# Fitting a nanobody to the phosphohistidine phosphatase SixA

A largely nonpolar protein surface poses an awkward chemical problem. Its side chains offer little directional bonding, so a binder must match their shape without stranding nearby charges or backbone polar groups. The site considered here, on the phosphohistidine phosphatase SixA from Alteromonas, was such a surface, with much of it lying in loops. No binder described here was made or assayed, and all structures and outcomes were computed.

Target sequence: MNGVGQSLTRIFILRHGEAEASLSNDKKRQLTKRGRNQVKQASVDMQPFMQNLHGFQLALVSPYVRTQQTFDLVAMQYGVEKRIDTNDVTPNSSARDAADLLLGYSLEQQPINNVLVVSHMPLVSFLTAELAHLELPPIFSTSAFAVIDIVAEAGSGELICLHHQHD

Starting nanobody (VHH): QVQLVESGGGLVQAGGSLRLSCAASGFISKNTYIWWYRQAPGKEREWVAAIYTGSGETWYADSVKGRFTISRDNAKNTVYLQMNSLKPEDTAVYYCNVQEYRNYLVTKSYWGQGTQVTVSA

Predicted complex (target, then binder):
Amino acid sequence: MNGVGQSLTRIFILRHGEAEASLSNDKKRQLTKRGRNQVKQASVDMQPFMQNLHGFQLALVSPYVRTQQTFDLVAMQYGVEKRIDTNDVTPNSSARDAADLLLGYSLEQQPINNVLVVSHMPLVSFLTAELAHLELPPIFSTSAFAVIDIVAEAGSGELICLHHQHD
Amino acid sequence: QVQLVESGGGLVQAGGSLRLSCAASGFISKNTYIWWYRQAPGKEREWVAAIYTGSGETWYADSVKGRFTISRDNAKNTVYLQMNSLKPEDTAVYYCNVQEYRNYLVTKSYWGQGTQVTVSA
Repeated sequence: MNGVGQSLTRIFILRHGEAEASLSNDKKRQLTKRGRNQVKQASVDMQPFMQNLHGFQLALVSPYVRTQQTFDLVAMQYGVEKRIDTNDVTPNSSARDAADLLLGYSLEQQPINNVLVVSHMPLVSFLTAELAHLELPPIFSTSAFAVIDIVAEAGSGELICLHHQHD
Repeated sequence: QVQLVESGGGLVQAGGSLRLSCAASGFISKNTYIWWYRQAPGKEREWVAAIYTGSGETWYADSVKGRFTISRDNAKNTVYLQMNSLKPEDTAVYYCNVQEYRNYLVTKSYWGQGTQVTVSA
């Protein structure tokens, strides 16, 4: 006898858009015009994966200016119920710790269907590999995103899409 | 096909320096990442540093940040890892890795055979 569906959480891992060259303060580098356009297009390209939802129940966003600006552009198109700015998804953060955090949220509450992570290389690559059990960390260009389905109680993960814009 | 050969490893006392080289034969795309990884006995392989071949942007693991520097000489088709202020916990076999991709999908991964670094207390 079966009949009880398991909660499926869909995680969108987005690398920030193209940012200006930094002379002195990396954390304050802003998106370029091209970077903003990249993110607007990435938001459009996410639509087929949204599972008929109008947004995200949770977003984890790195505190760097370029990731904050990237999130703001995504949030112009999609609703976000809860946003957490965190140092746990910065460039040098532990992918294992970030994955544990995401899994913890999926187990803690009523179904969290769509989760957004806005972060940087190399964390986006290692986090994707950690969550989807990939042997090799994939490459993210600016504004690329991965879509990963997890079943929190089973700890399983599957890469649904790794999307890049054309160059 | 790309072949990778690491060199420059050896025995050094804590606080010392070494420069590793990864010489590549064959074509390396301008749109990929070159990685340094290391593996200590009985431990999993971990990434250490990366460089993007297009822009030269670099990344470092927290355990080596500020002490190690990755760089590239395009004319010699060689990637370097300058290791300063070495610690016994840096003891490992060091590997370079190049991924090949097409339309942003990874199609192949190339590894060198590694070079041993031993840091004595």

Residues are numbered sequentially along each chain, not by an antibody scheme. In the starting model, the binder's Trp35, Trp47 and Trp59 gathered around the target's Met121, Pro122 and Phe126. Its third binding loop, CDR3, reached the target's Leu136, Ile139 and His164, while its Glu44 and Glu57 paired with the target's Arg96 and Arg15, respectively. Each variant was built on the running best and compared with it. All mutations were in the binder.

## 1. Tyr104 to Leu

Tyr104, in CDR3, rested against the target's His164. Changing it to Leu left the nanobody a weaker binder in the prediction. The variant could not be placed reliably on the target, so its contacts were unknown. Leucine may have been a poor substitute for a flat ring beside histidine.

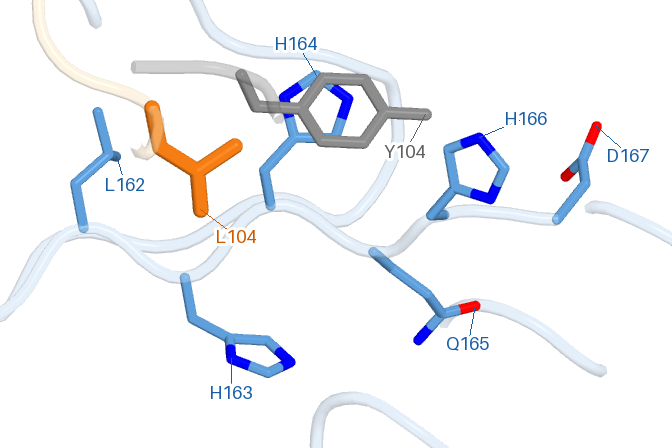
Tyr104 to Leu near the target's Leu162 and His164, with the old side chain gray, the new one orange and target residues blue. The close-ups each come from a single predicted structure, whose polar contacts are dashed; the text goes by what most predictions agree on, which may be fewer bonds.

## 2. Thr32 to Ala and Tyr104 to Asn

Thr32, in CDR1, only grazed the target's Ile139, while Tyr104 lay against His164. On this prediction, replacing them with Ala and Asn would make binding weaker. No dependable binding geometry emerged. Losing the ring was a plausible cause, but this pair alone could not separate the mutations.

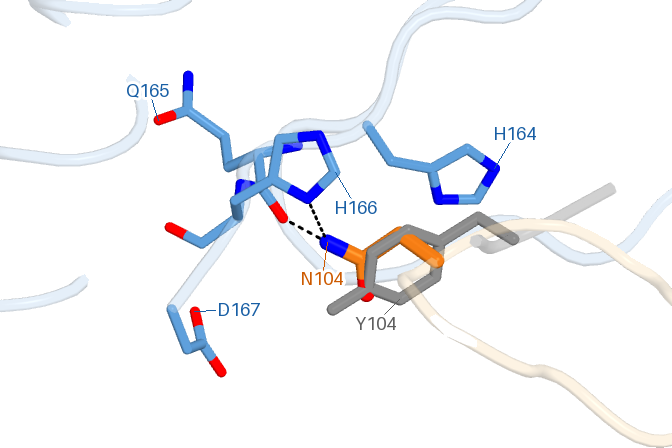
Tyr104 to Asn beside the target's His164, Gln165 and His166.

## 3. Trp35 to Tyr

Trp35, in CDR1, covered the target's helical residues Pro122 and Phe126. With Tyr in its place, contact with the target was expected to weaken. The model settled on no clear arrangement. Although still aromatic, tyrosine is smaller and carries a hydroxyl, and it probably covered this nonpolar patch less well.

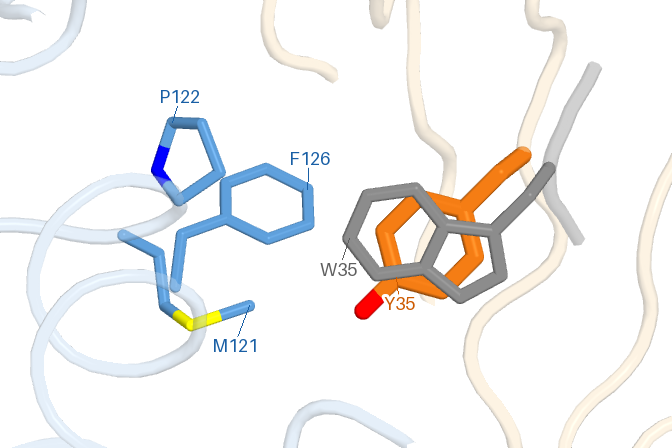
Trp35 to Tyr with the target's Met121, Pro122 and Phe126.

## 4. Thr32 to Ala

Thr32, at the fringe of the target's Ile139, was now changed to Ala alone. What this did to predicted binding was essentially nothing, and the starting design remained the running best. Ala32 had no consistent contact with the target. The threonine apparently contributed little, which pointed to Asn104 as the likelier problem in variant 2.

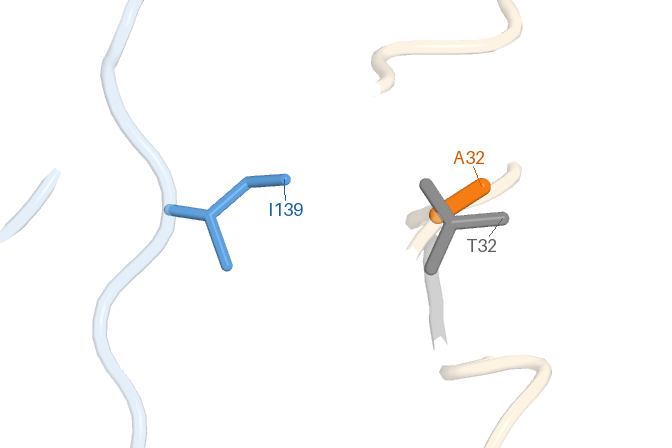
Thr32 to Ala beside the target's Ile139.

## 5. Gln99 to Ser and Tyr104 to Gly

In CDR3, Gln99 brushed the target's Leu136 and Pro137, and Tyr104 leaned on His164. They became Ser and Gly. Predicted affinity after these mutations was greatly improved, and the variant became the running best.

Ser99 made no lasting contact, but Gly104 formed a backbone-to-backbone hydrogen bond with the target's Ile139. Glycine's small size and conformational freedom may have let the main chains meet, although neither mutation could claim the gain alone. Elsewhere, the binder's Glu57 left the target's Arg15 and lay near the like-charged Asp26.

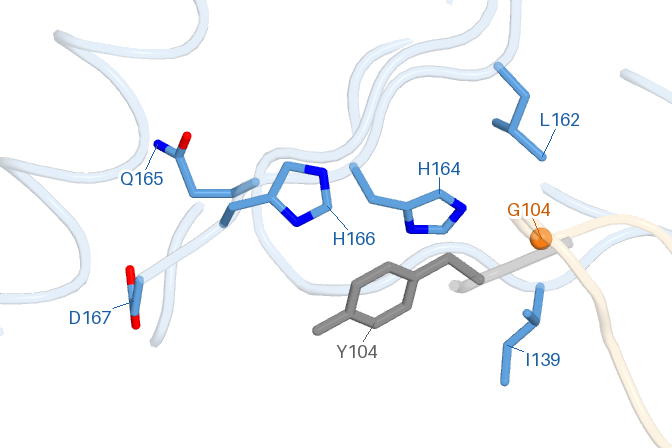
Tyr104 to Gly among the target's Ile139, Leu162 and His164.

## 6. Gly104 to Ser and Leu105 to Met

Gly104 held the backbone bond to the target's Ile139, and its CDR3 neighbour Leu105 lay against Leu162 on a target strand. Substituting Ser and Met sharply reduced modelled affinity. The complex was too uncertain to show contacts. A side chain at 104 may have disturbed the loop, or flexible methionine may have fitted less well than leucine.

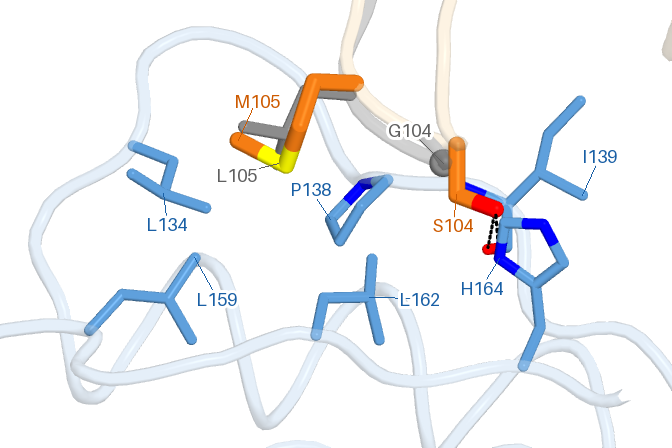
Gly104 to Ser and Leu105 to Met near the target's Ile139, Leu162 and His164.

## 7. Trp35 to Ile and Glu57 to His

Trp35 covered the target's Pro122 and Phe126. Glu57, in CDR2, now formed a salt bridge with the target's Arg29 while sitting near Asp26. Changing them to Ile and His left a much weaker predicted binder, with no trustworthy placement. The pair removed both a broad ring and a negative charge, and either loss could have mattered.

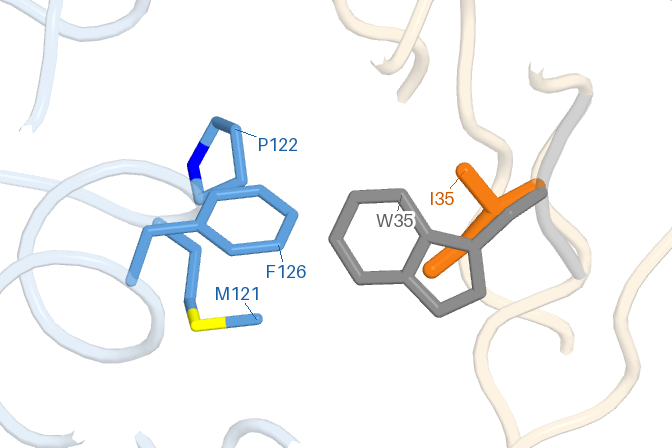
Trp35 to Ile, laid onto the earlier design's pose, with the target's Met121, Pro122 and Phe126.

## 8. Gly104 to Ala

Gly104, bonded to the backbone of the target's Ile139, gained a single methyl group by becoming Ala. On this prediction, the mutation would make binding far weaker.

Ala104 nevertheless kept the hydrogen bond and added packing against the target's Leu162 and His164, and the binder's Glu57 no longer sat near Asp26. These contacts did not explain the loss. One inference was that the loop needed a conformation or a tight approach that only glycine allowed comfortably.

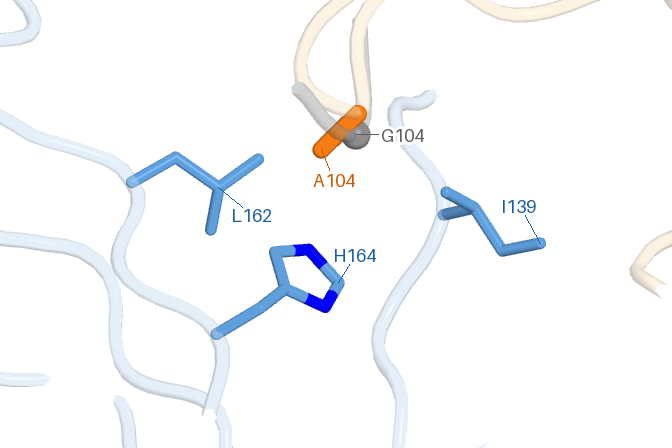
Gly104 to Ala with the target's Ile139, Leu162 and His164.

## 9. Tyr33 to Thr and Ser109 to Asn

Tyr33, in CDR1, lay against the target's Met121 and Ile139, while Ser109, in CDR3, now only skimmed Leu136. With Thr and Asn in these positions, binding was expected to strengthen, and this variant became the running best.

Thr33 scarcely reached Ile139, but the binder's Tyr52 now packed there, and Asn109 settled against Leu136. The binder's Glu57 left Asp26 and regained its salt bridge with Arg15, while Trp35 lost contact with Pro122. A smaller residue at 33 may have allowed this rearrangement, though the credit could not be divided between the mutations.

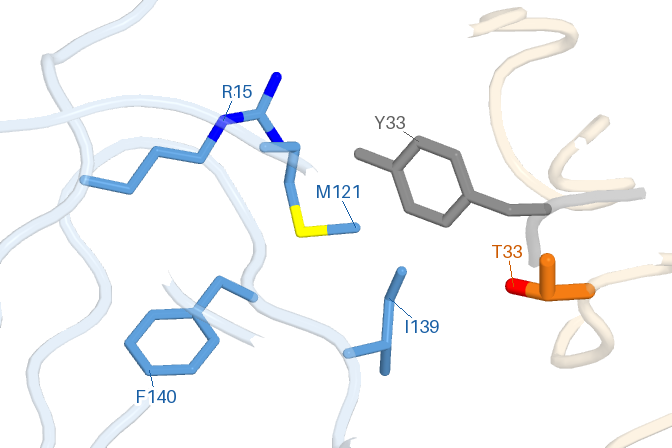
Tyr33 to Thr near the target's Arg15, Met121, Ile139 and Phe140.

## 10. Ser99 to Leu

Ser99, which had no stable partner on the target, was changed to Leu. The effect on predicted binding was to improve it, giving a new running best.

Leu99 packed against the target's Pro137, whose nonpolar ring suits a hydrocarbon neighbour. Farther away, the binder's Trp35 recovered Pro122, its framework Trp47 met the target's Asn92, and its Asp62 made a backbone hydrogen bond with that same residue. Filling a gap beside the proline probably helped seat the whole binder.

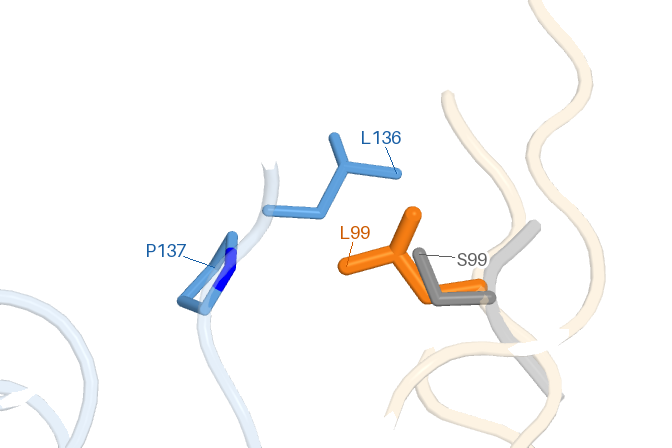
Ser99 to Leu beside the target's Leu136 and Pro137.

## 11. Tyr52 to Leu

Tyr52, in CDR2, rested on the target's Ile139. Computed affinity after its change to Leu was reduced. Leu52 made no persistent contact with the target, which suggested that being nonpolar was insufficient without the reach or shape of the ring.

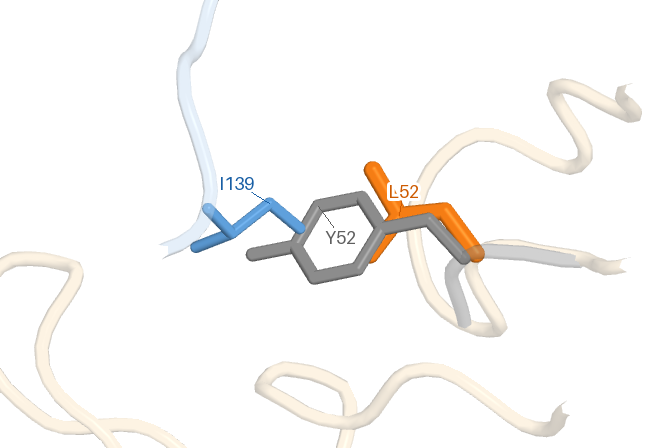
Tyr52 to Leu beside the target's Ile139.

## 12. Leu99 to Phe and Gly104 to Phe

Leu99 lay on the target's Pro137, and Gly104 bonded to the backbone of Ile139. Substituting Phe at both positions greatly reduced predicted affinity.

Phe99 touched Leu136 and Pro137. Phe104 kept the backbone bond and packed against Ile139, Leu162 and His164, but the binder's Leu105 lost its contact with Leu162. The rings may have crowded the loop. This agreed with the alanine result at 104, although Phe99 could also have contributed.

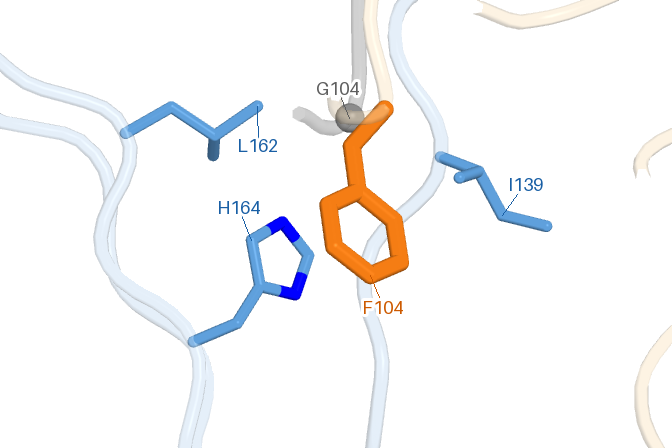
Gly104 to Phe among the target's Ile139, Leu162 and His164.

## 13. Tyr101 to Trp and Gly104 to His

Tyr101, in CDR3, covered the target's Pro138 and Ile139, next to the backbone bond made by Gly104. When they became Trp and His, binding was expected to weaken severely. No convincing complex was obtained. Losing the glycine could have been enough, so the effect of Trp101 remained unknown.

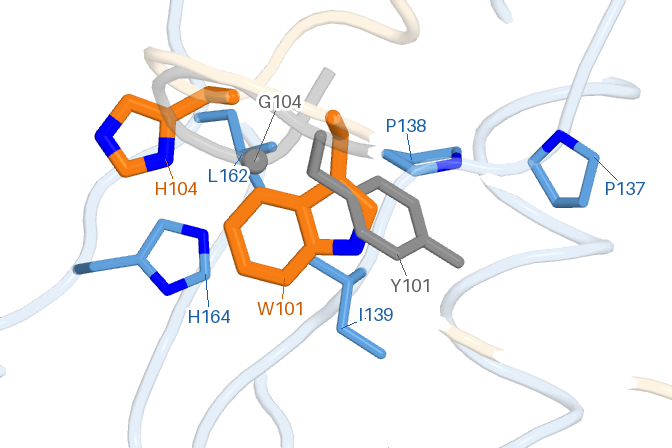
Tyr101 to Trp and Gly104 to His, laid onto the earlier design's pose, near the target's Pro138, Ile139 and His164.

## 14. Tyr52 to Leu and Glu57 to Trp

Tyr52 touched the target's Ile139, and Glu57 paired with Arg15. What Leu and Trp at these positions did to modelled binding was reduce it drastically, leaving the binder's placement unresolved. Leu52 alone had cost less, so replacing the acid with a bulky, neutral ring probably added to the damage.

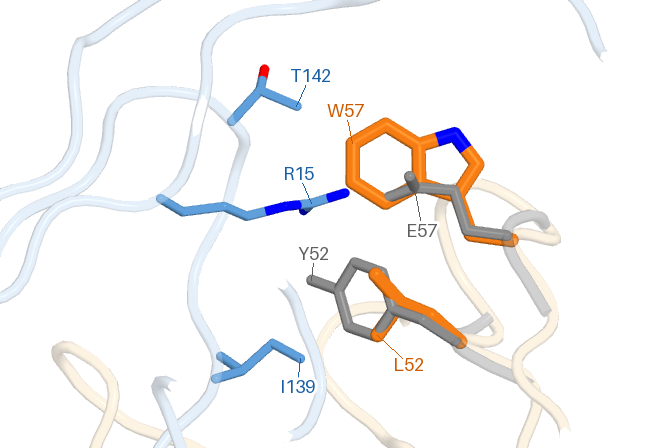
Tyr52 to Leu and Glu57 to Trp, laid onto the earlier design's pose, with the target's Arg15, Ile139 and Thr142.

## 15. Leu99 to Val and Val106 to Ile

In CDR3, Leu99 met the target's Pro137 and Val106 met Leu136. Predicted affinity after their change to Val and Ile was much reduced, and no reliable contacts could be read. Valine may have fallen short of the proline, or isoleucine may have crowded Leu136. Keeping both residues nonpolar was evidently not enough.

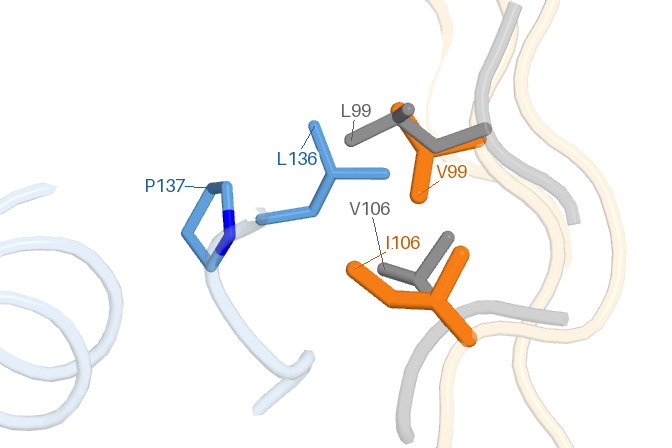
Leu99 to Val and Val106 to Ile beside the target's Leu136 and Pro137.

## 16. Glu57 to Gln

Glu57 formed the salt bridge with Arg15, on a target strand. Substituting Gln greatly reduced computed affinity, and the binder had no well-defined position. Because glutamine has nearly the same size and shape, the missing negative charge was the likely cause. The His and Trp variants at this position fitted that reading.

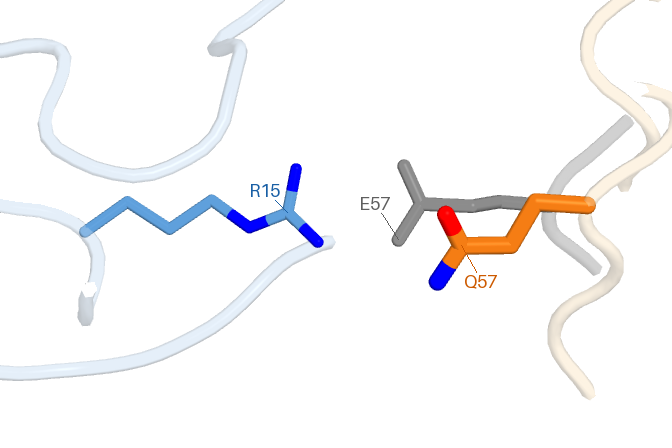
Glu57 to Gln, laid onto the earlier design's pose, facing the target's Arg15.

## 17. Asn109 to Met

Asn109 sat against the target's Leu136. Changing it to Met left the nanobody a weaker binder in the prediction. Met109 still packed against Leu136, so the contacts offered no explanation. A longer, more nonpolar side chain was not automatically a better partner for leucine.

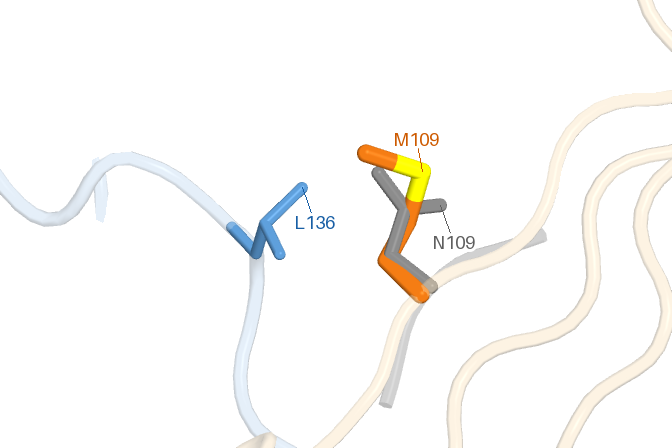
Asn109 to Met beside the target's Leu136.

## The final design

The best design overall was variant 10, which carried Thr33, Leu99, Gly104 and Asn109. It was predicted to bind far better than the starting nanobody, and its interface was modelled with confidence.

Final sequence: QVQLVESGGGLVQAGGSLRLSCAASGFISKNTTIWWYRQAPGKEREWVAAIYTGSGETWYADSVKGRFTISRDNAKNTVYLQMNSLKPEDTAVYYCNVLEYRNGLVTKNYWGQGTQVTVSA

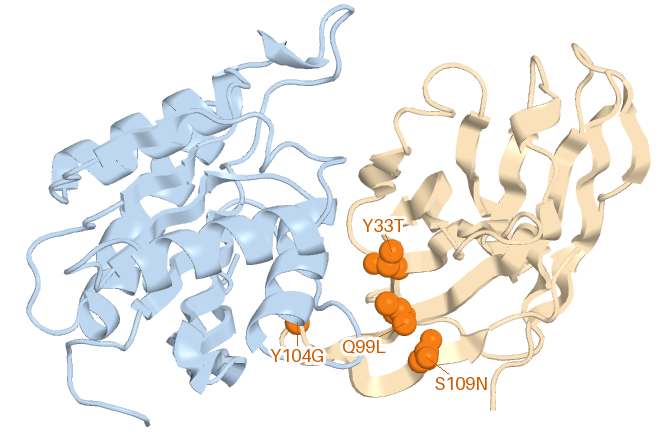
The whole final complex, with the target pale blue, the binder pale orange and side chains that differ from the start as orange spheres.

## What this target wants from a binder

The predictions favored broad aromatic cover for the target's Met121, Pro122 and Phe126, supplied by the binder's Trp35, Trp47 and Trp59, although only Trp35 was varied. Beside that patch, the binder's Asp62 hydrogen-bonded to the target's Asn92. An acid at binder position 57 was strongly favored opposite the target's Arg15.

Along the target's loop from Leu136 to Ile139, the predictions favored a close fit. The binder's Val106 and Asn109 met Leu136, Leu99 met Pro137, Tyr101 covered Pro138 and Ile139, and Tyr52 also reached Ile139. Glycine was preferred at 104, where the backbone bonded to Ile139, with Leu105 alongside on the target's Leu162. Threonine at 33 was accommodated, though its benefit was never isolated.

The changes to avoid, on these predictions, were adding any side chain at 104, neutralizing Glu57, shrinking the rings at 35 or 52, and putting methionine at 109. Extra nonpolar contact helped when it filled a gap, as Leu99 did, but it could not make up for losing the glycine.